Scientist: The target is a DUF3562 domain-containing protein from Microbacteriaceae: MDSKQEKNAVDDVVRRLEVRYADLPTGRVKSVVTECHGSLSDKPIRDFIPVLVEHAARSQLRAERDAAPFEAPHAA

The starting nanobody, numbered sequentially along its chain, is: QVQLQESGGGLVQPGGSLRLSCAASGSTSDINIMGWYRQVPGKERELVATIDDDGFTKFADSARGRFTISRGNAKNTVYLQMNNLKPEDTAVYYCWSIALDEDLDLTWGQGTQVTVSS

Predicted complex (target, then binder):
């Protein structure tokens, strides 16, 4: 996978996750995906980068949504 | 370390079905993502399907609607159900696994040949 194909695949990740997490502030999904993608810039296995980015971003966005109900009434 | 063993490949007619299996052994508790790649001679490898440890699945456009991926009860076996097979699905299919620890531990199986021909 070359760098153009990698960028296109990561852009697709952004689009898919923006649909799933439409309740988050504008730009938050793209920011999380971009951060996850950047953290993998030194990895040699580029064919798997979009898979890794989507997994990491989904994990982080899910955690943010689960924390979104106020300070948890019984856990805070 | 993880070892992967594929099975279920073979010769099938167009429109037919095959079920590929991949059994992981060794240090399998660290596996986060499993899936399948295919290699057509002279072409780039194509990620066919993935399944995460939380059950999220993803498919190549060429496979969407025809293939499904699932995990066995112990989560160290993955299956690829391939329906409505076409000649362009002919390839060597590799199981793979990724552990998302400190390093990206990628493991490949030996491959299983799928041939779709009348």
């Amino acid at each position: 996978m070359d760098s153009k194909q990698e960028k296109n695949a990561v852009d697709d990740v952004v689009r898919r996750l923006e649909v799933r997490y439409a309740d988050l502030p504008t730009g938050r999904v793209k920011s999380v995906v971009t951060e996850c993608h950047g953290s993998l810039s030194d990895k040699p296995i580029r064919d798997f980068i979009p898979v890794l980015v989507e997994h990491a971003a989904r994990s982080q966005l899910r955690a943010e949504r689960d924390a979104a109900p106020f300070e948890a009434p019984h856990a805070a | 370390q993880v070892q992967l063993q594929e099975s279920g490949g073979g010769l099938v007619q167009p429109g037919g079905s095959l079920r590929l299996s991949c059994a992981a052994s060794g240090s399998t508790s660290d596996i986060n993502i499993m899936g399948w790649y295919r290699q057509v001679p002279g072409k780039e490898r194509e990620l066919v399907a993935t399944i995460d440890d939380d059950g999220f699945t993803k498919f190549a456009d060429s496979a969407r609607g025809r293939f499904t991926i699932s995990r066995g009860n112990a989560k160290n076996t993955v299956y690829l159900q391939m329906n409505n097979l076409k000649p362009e699905d002919t390839a060597v299919y590799y199981c793979w696994s990724i552990a998302l620890d400190e390093d990206l531990d990628l493991t490949w199986g030996q491959g299983t040949q799928v041939t779709v021909s009348s």

Colleague: All the structures and binding outcomes here are computed predictions, not measurements.

Scientist: What does L106W do? The binder's Leu106, in CDR3, rests against the target's Ile45 and Phe48.

Colleague: Predicted binding is essentially unchanged. Tryptophan keeps those partners and reaches target Leu52, but binder Ile98 loses Phe48, so gains and losses may cancel.

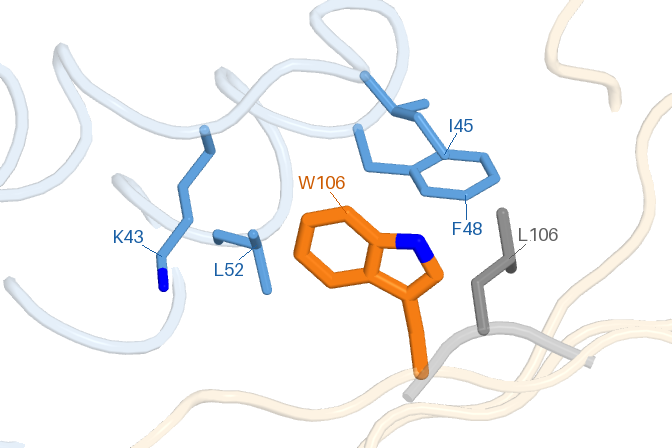
L106W beside Ile45, Phe48 and Leu52, with the old side chain gray, the new one orange and target residues blue. Each close-up shows one of several predicted models, with close polar atoms joined by dashes; a bond that most other predictions lack is treated as absent in the text.

Scientist: And I33M, in CDR1, where isoleucine touches target Val51 and His55?

Colleague: It comes out level in the prediction. Methionine retains only Val51, suggesting that this His55 contact is dispensable.

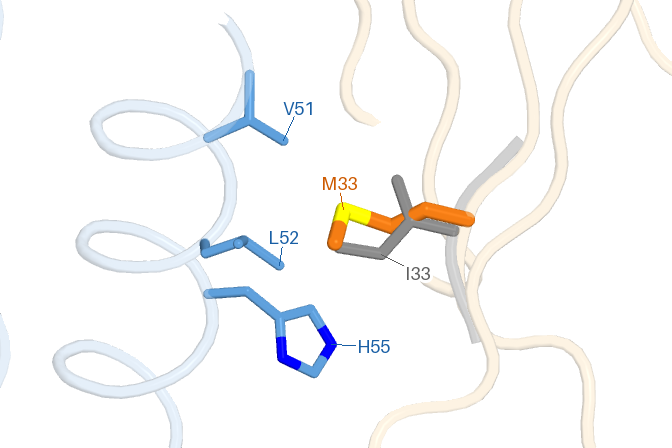
I33M with target Val51, Leu52 and His55.

Scientist: What about T50I/L106M? Thr50, in CDR2, meets target Val51, while Leu106 covers Ile45 and Phe48.

Colleague: Predicted binding holds steady, and the starting design remains the reference. Both hydrophobic replacements reach the same partners as before.

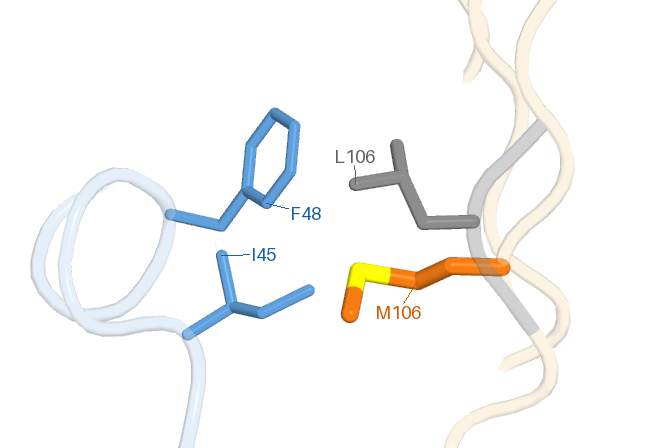
L106M with target Ile45 and Phe48.

Scientist: Leu100, in CDR3, leans on target His55. How does L100I fare?

Colleague: The prediction hardly moves. Isoleucine, similar in size and greasiness, keeps that contact.

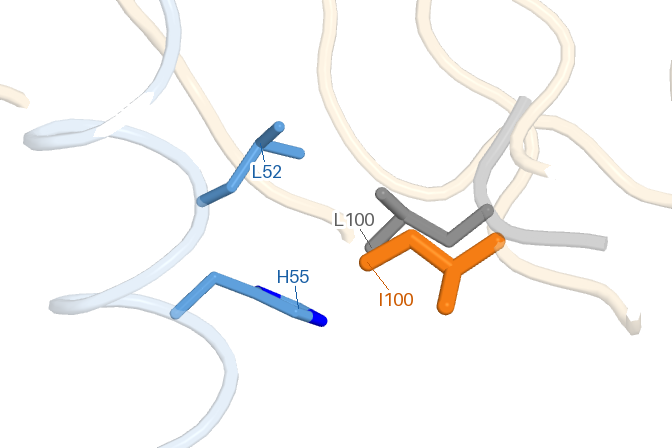
L100I with target Leu52 and His55.

Scientist: And K58Q? This CDR2 lysine forms a salt bridge with target Glu54 but lies near the positive Arg16.

Colleague: It is predicted to improve binding and becomes the reference. Neutral glutamine hydrogen-bonds to both residues. Relieving the repulsion from Arg16 probably outweighs losing the salt bridge.

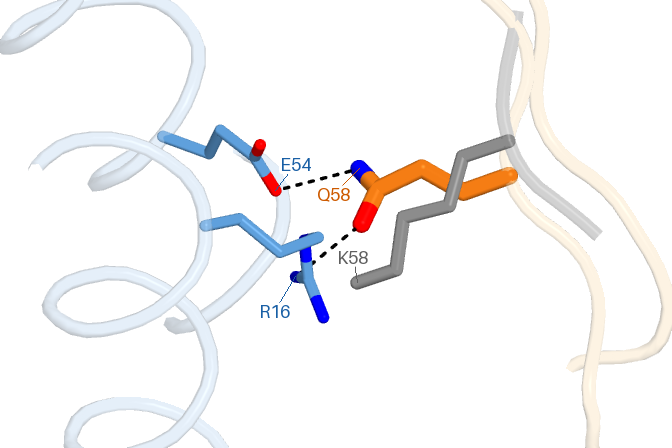
K58Q with target Arg16 and Glu54.

Scientist: What happens with F56L/L100N? Phe56, in CDR2, lies against target Glu54 and Arg58, and Leu100 against His55.

Colleague: That variant is predicted to bind more weakly. It cannot be placed reliably on the target, so its contacts are unknown. Losing either the aromatic ring or the hydrophobic leucine could be responsible.

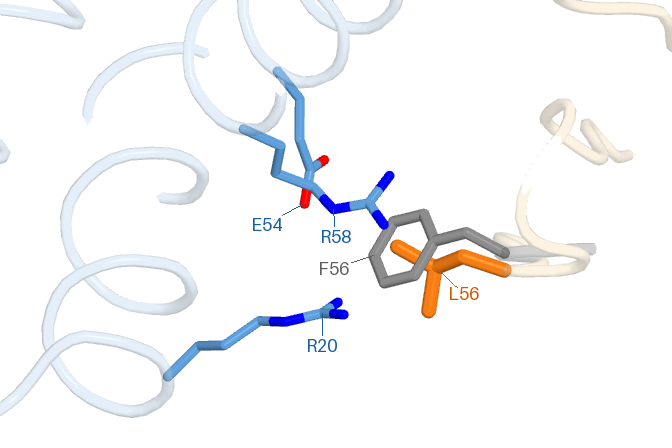
F56L with target Arg20, Glu54 and Arg58.

Scientist: How about Q58Y, replacing the glutamine that hydrogen-bonds to target Arg16 and Glu54?

Colleague: It comes out behind in the prediction. Tyrosine rests on Arg16 without either bond, and binder Arg64 now lies near that same positive residue. The bulky ring may suit this charged spot poorly.

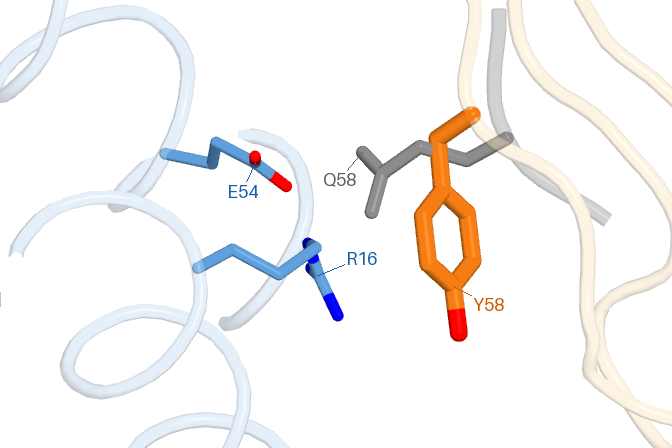
Q58Y with target Arg16 and Glu54.

Scientist: And I33G/L100I? Both original residues touch target His55, and Ile33 also meets Val51.

Colleague: The pair is predicted to impair binding, and the modelled placement is uncertain. L100I alone was tolerated earlier, so suspicion falls on glycine, which removes a hydrophobic side chain and may loosen CDR1.

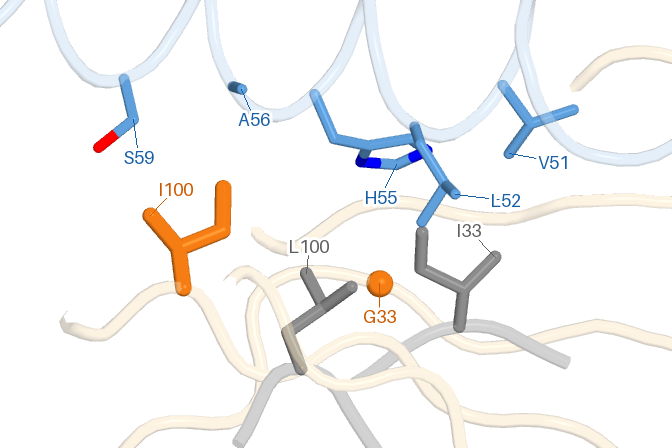
I33G/L100I with target Val51, Leu52 and His55.

Scientist: What of D53E/F56L? Asp53, in CDR2, only grazes target His55, while Phe56 covers Glu54 and Arg58.

Colleague: Weaker binding is predicted, with no dependable picture of the interface. Both variants containing F56L fall behind, hinting that the ring matters, though neither isolates it.

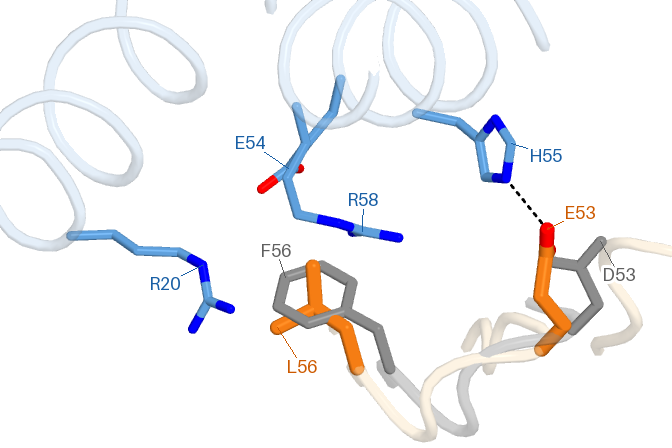
D53E/F56L with target Glu54, His55 and Arg58.

Scientist: And D52W/F56Y? Asp52, in CDR2, touches target His55 and forms a salt bridge with Arg58, which Phe56 contacts along with Glu54.

Colleague: The prediction puts it even with the reference, which stays. Tryptophan lies on Glu54 and His55, while tyrosine keeps the ring's contacts and hydrogen-bonds to Glu54. These gains may offset losing the salt bridge and binder Gln58's hydrogen bonds.

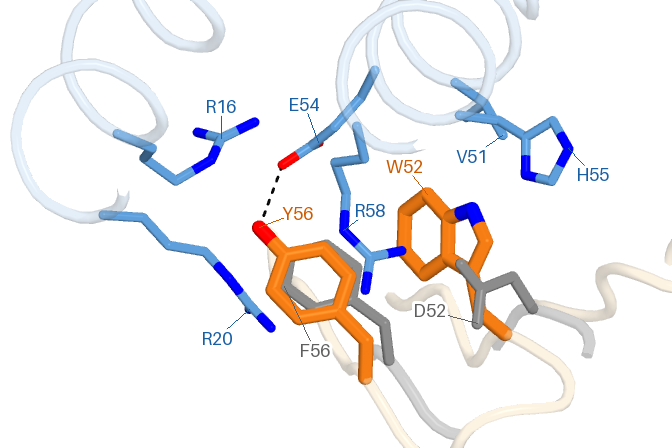
D52W/F56Y with target Glu54, His55 and Arg58.

Scientist: What does Q58T do, given glutamine's hydrogen bonds to target Arg16 and Glu54?

Colleague: Predicted binding is about the same, although threonine merely brushes Glu54. Glutamine stays, but its advantage over lysine probably comes more from shedding the charge than from those bonds.

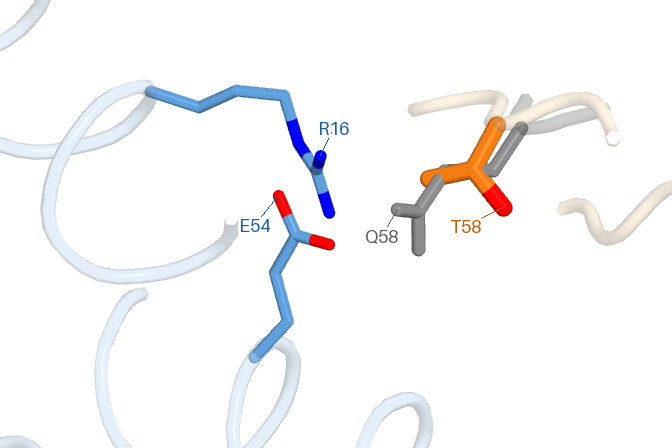
Q58T with target Arg16 and Glu54.

Scientist: How does E102N/L106Q fare? In CDR3, Glu102 scarcely reaches target Lys43, and Leu106 sits on Ile45 and Phe48.

Colleague: It falls behind in the prediction, without a trustworthy binding position. Polar glutamine may be ill suited to that hydrophobic patch, but removing a negative charge near Lys43 could also contribute.

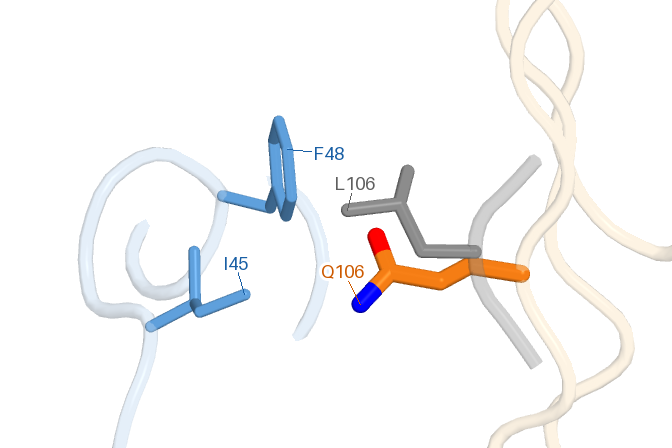
L106Q with target Ile45 and Phe48.

Scientist: And L104I/L106V? In the reference, CDR3's Leu104 touches target Lys43, and Leu106 touches Ile45 and Phe48.

Colleague: This variant is predicted to bind far more tightly and becomes the reference. Ile104 contacts Lys43, Ile45 and Leu52, while Val106 keeps leucine's partners. In the binder's framework, Tyr37 gains a hydrogen bond to target Asp47's backbone, and Leu47 reaches Val51. The beta-branched pair may seat the loop more snugly, though neither mutation can be credited alone.

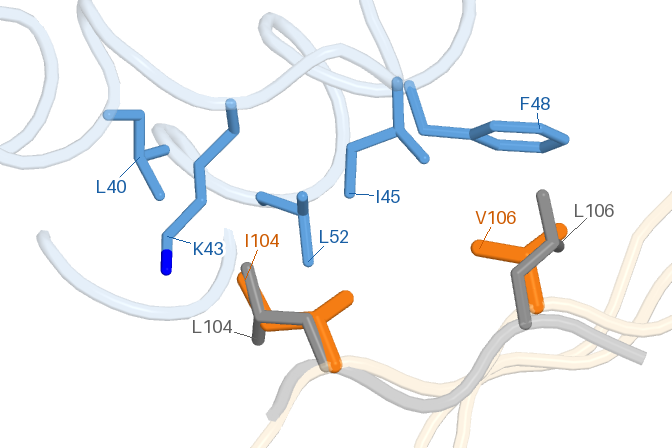
L104I/L106V with target Lys43, Ile45, Phe48 and Leu52.

Scientist: What about D52K? Asp52 now hydrogen-bonds to target His55 as well as pairing with Arg58.

Colleague: It is predicted to impair binding severely. Lysine still touches His55 but puts a positive charge beside Arg58, and binder Asp54 loses its salt bridge with target Arg62. Since uncharged tryptophan was tolerated alongside F56Y, repulsion is the likely problem.

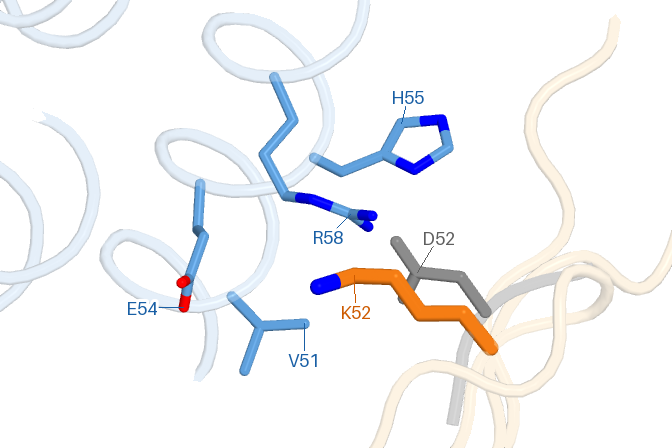
D52K with target His55 and Arg58.

Scientist: And W96L, at the base of CDR3, where tryptophan lies against target Phe48 and Val51?

Colleague: Much weaker binding is predicted. Leucine keeps only Phe48, while binder Ile98 loses Phe48 and Val106 loses Ile45. The large ring seems to support the surrounding hydrophobic cluster.

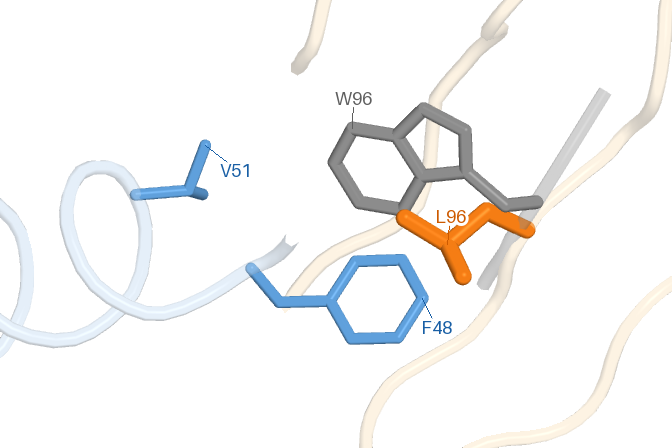
W96L with target Phe48 and Val51.

Scientist: How does T50W do? Thr50 touches only target Val51.

Colleague: It comes out ahead in the prediction and becomes the reference. Tryptophan spans Val51, Glu54 and His55. Covering more of that helix apparently outweighs losing the salt bridge between binder Asp54 and target Arg58.

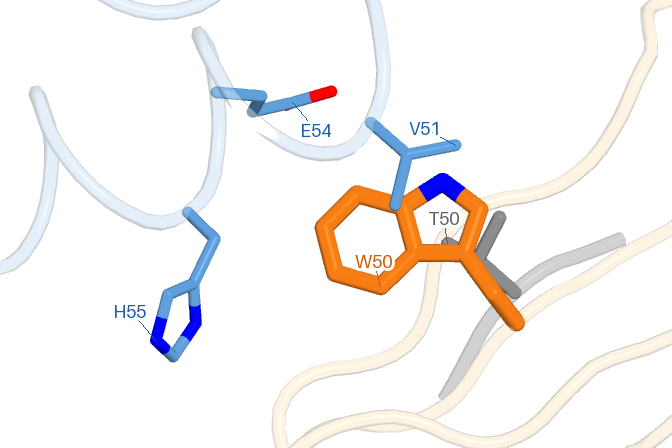
T50W with target Val51, Glu54 and His55.

Scientist: And W50V, replacing that ring across Val51, Glu54 and His55?

Colleague: Valine is predicted to bind more weakly. It reaches only Val51, and although Asp54's salt bridge to Arg58 returns, binder Gln58 loses its hydrogen bond to Glu54. Together with the level result for T50I/L106M, this suggests that reach matters more here than hydrophobicity alone.

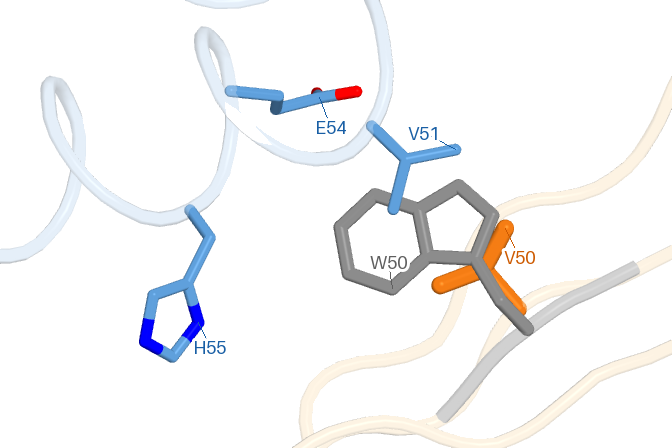
W50V with target Val51, Glu54 and His55.

Scientist: Which design is best overall?

Colleague: The one carrying T50W/K58Q/L104I/L106V, which is predicted to bind far more tightly than the start and has a confidently modelled interface: QVQLQESGGGLVQPGGSLRLSCAASGSTSDINIMGWYRQVPGKERELVAWIDDDGFTQFADSARGRFTISRGNAKNTVYLQMNNLKPEDTAVYYCWSIALDEDIDVTWGQGTQVTVSS

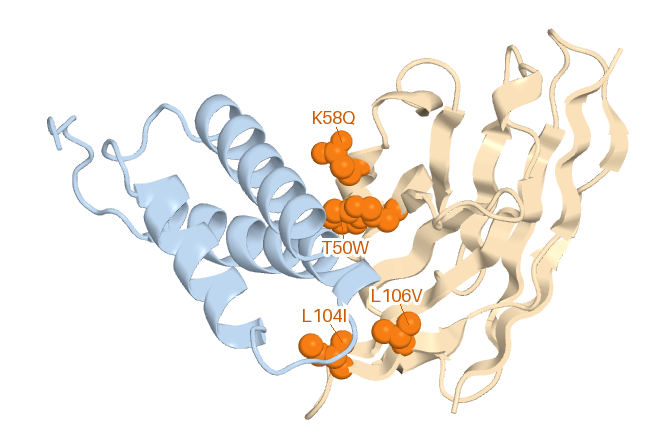
The whole final complex, with the target pale blue, the binder pale orange and side chains that differ from the start as orange spheres.

Scientist: So what does this target want from a binder?

Colleague: The predictions favor hydrophobic cover over the target's Ile45, Phe48, Val51 and Leu52. Binder Trp96 appears central, supported by Ile98, the Ile104 and Val106 pair, and framework Tyr37 and Trp108. Along target Val51, Glu54, His55 and Arg58, they favor a broad tryptophan at binder position 50, and probably an aromatic ring at 56 and a hydrophobic side chain at 33.

At the charged edge, binder Asp52 and Asp54 complement target Arg58 and Arg62, while binder position 58 does best with a modest, neutral polar residue such as glutamine or threonine. The predictions argue against lysine at binder 52 or 58, tyrosine at 58, and shrinking either Trp50 or Trp96. Glycine at 33, leucine at 56 and polar residues at 100 or 106 also look risky, though that evidence comes only from paired mutations.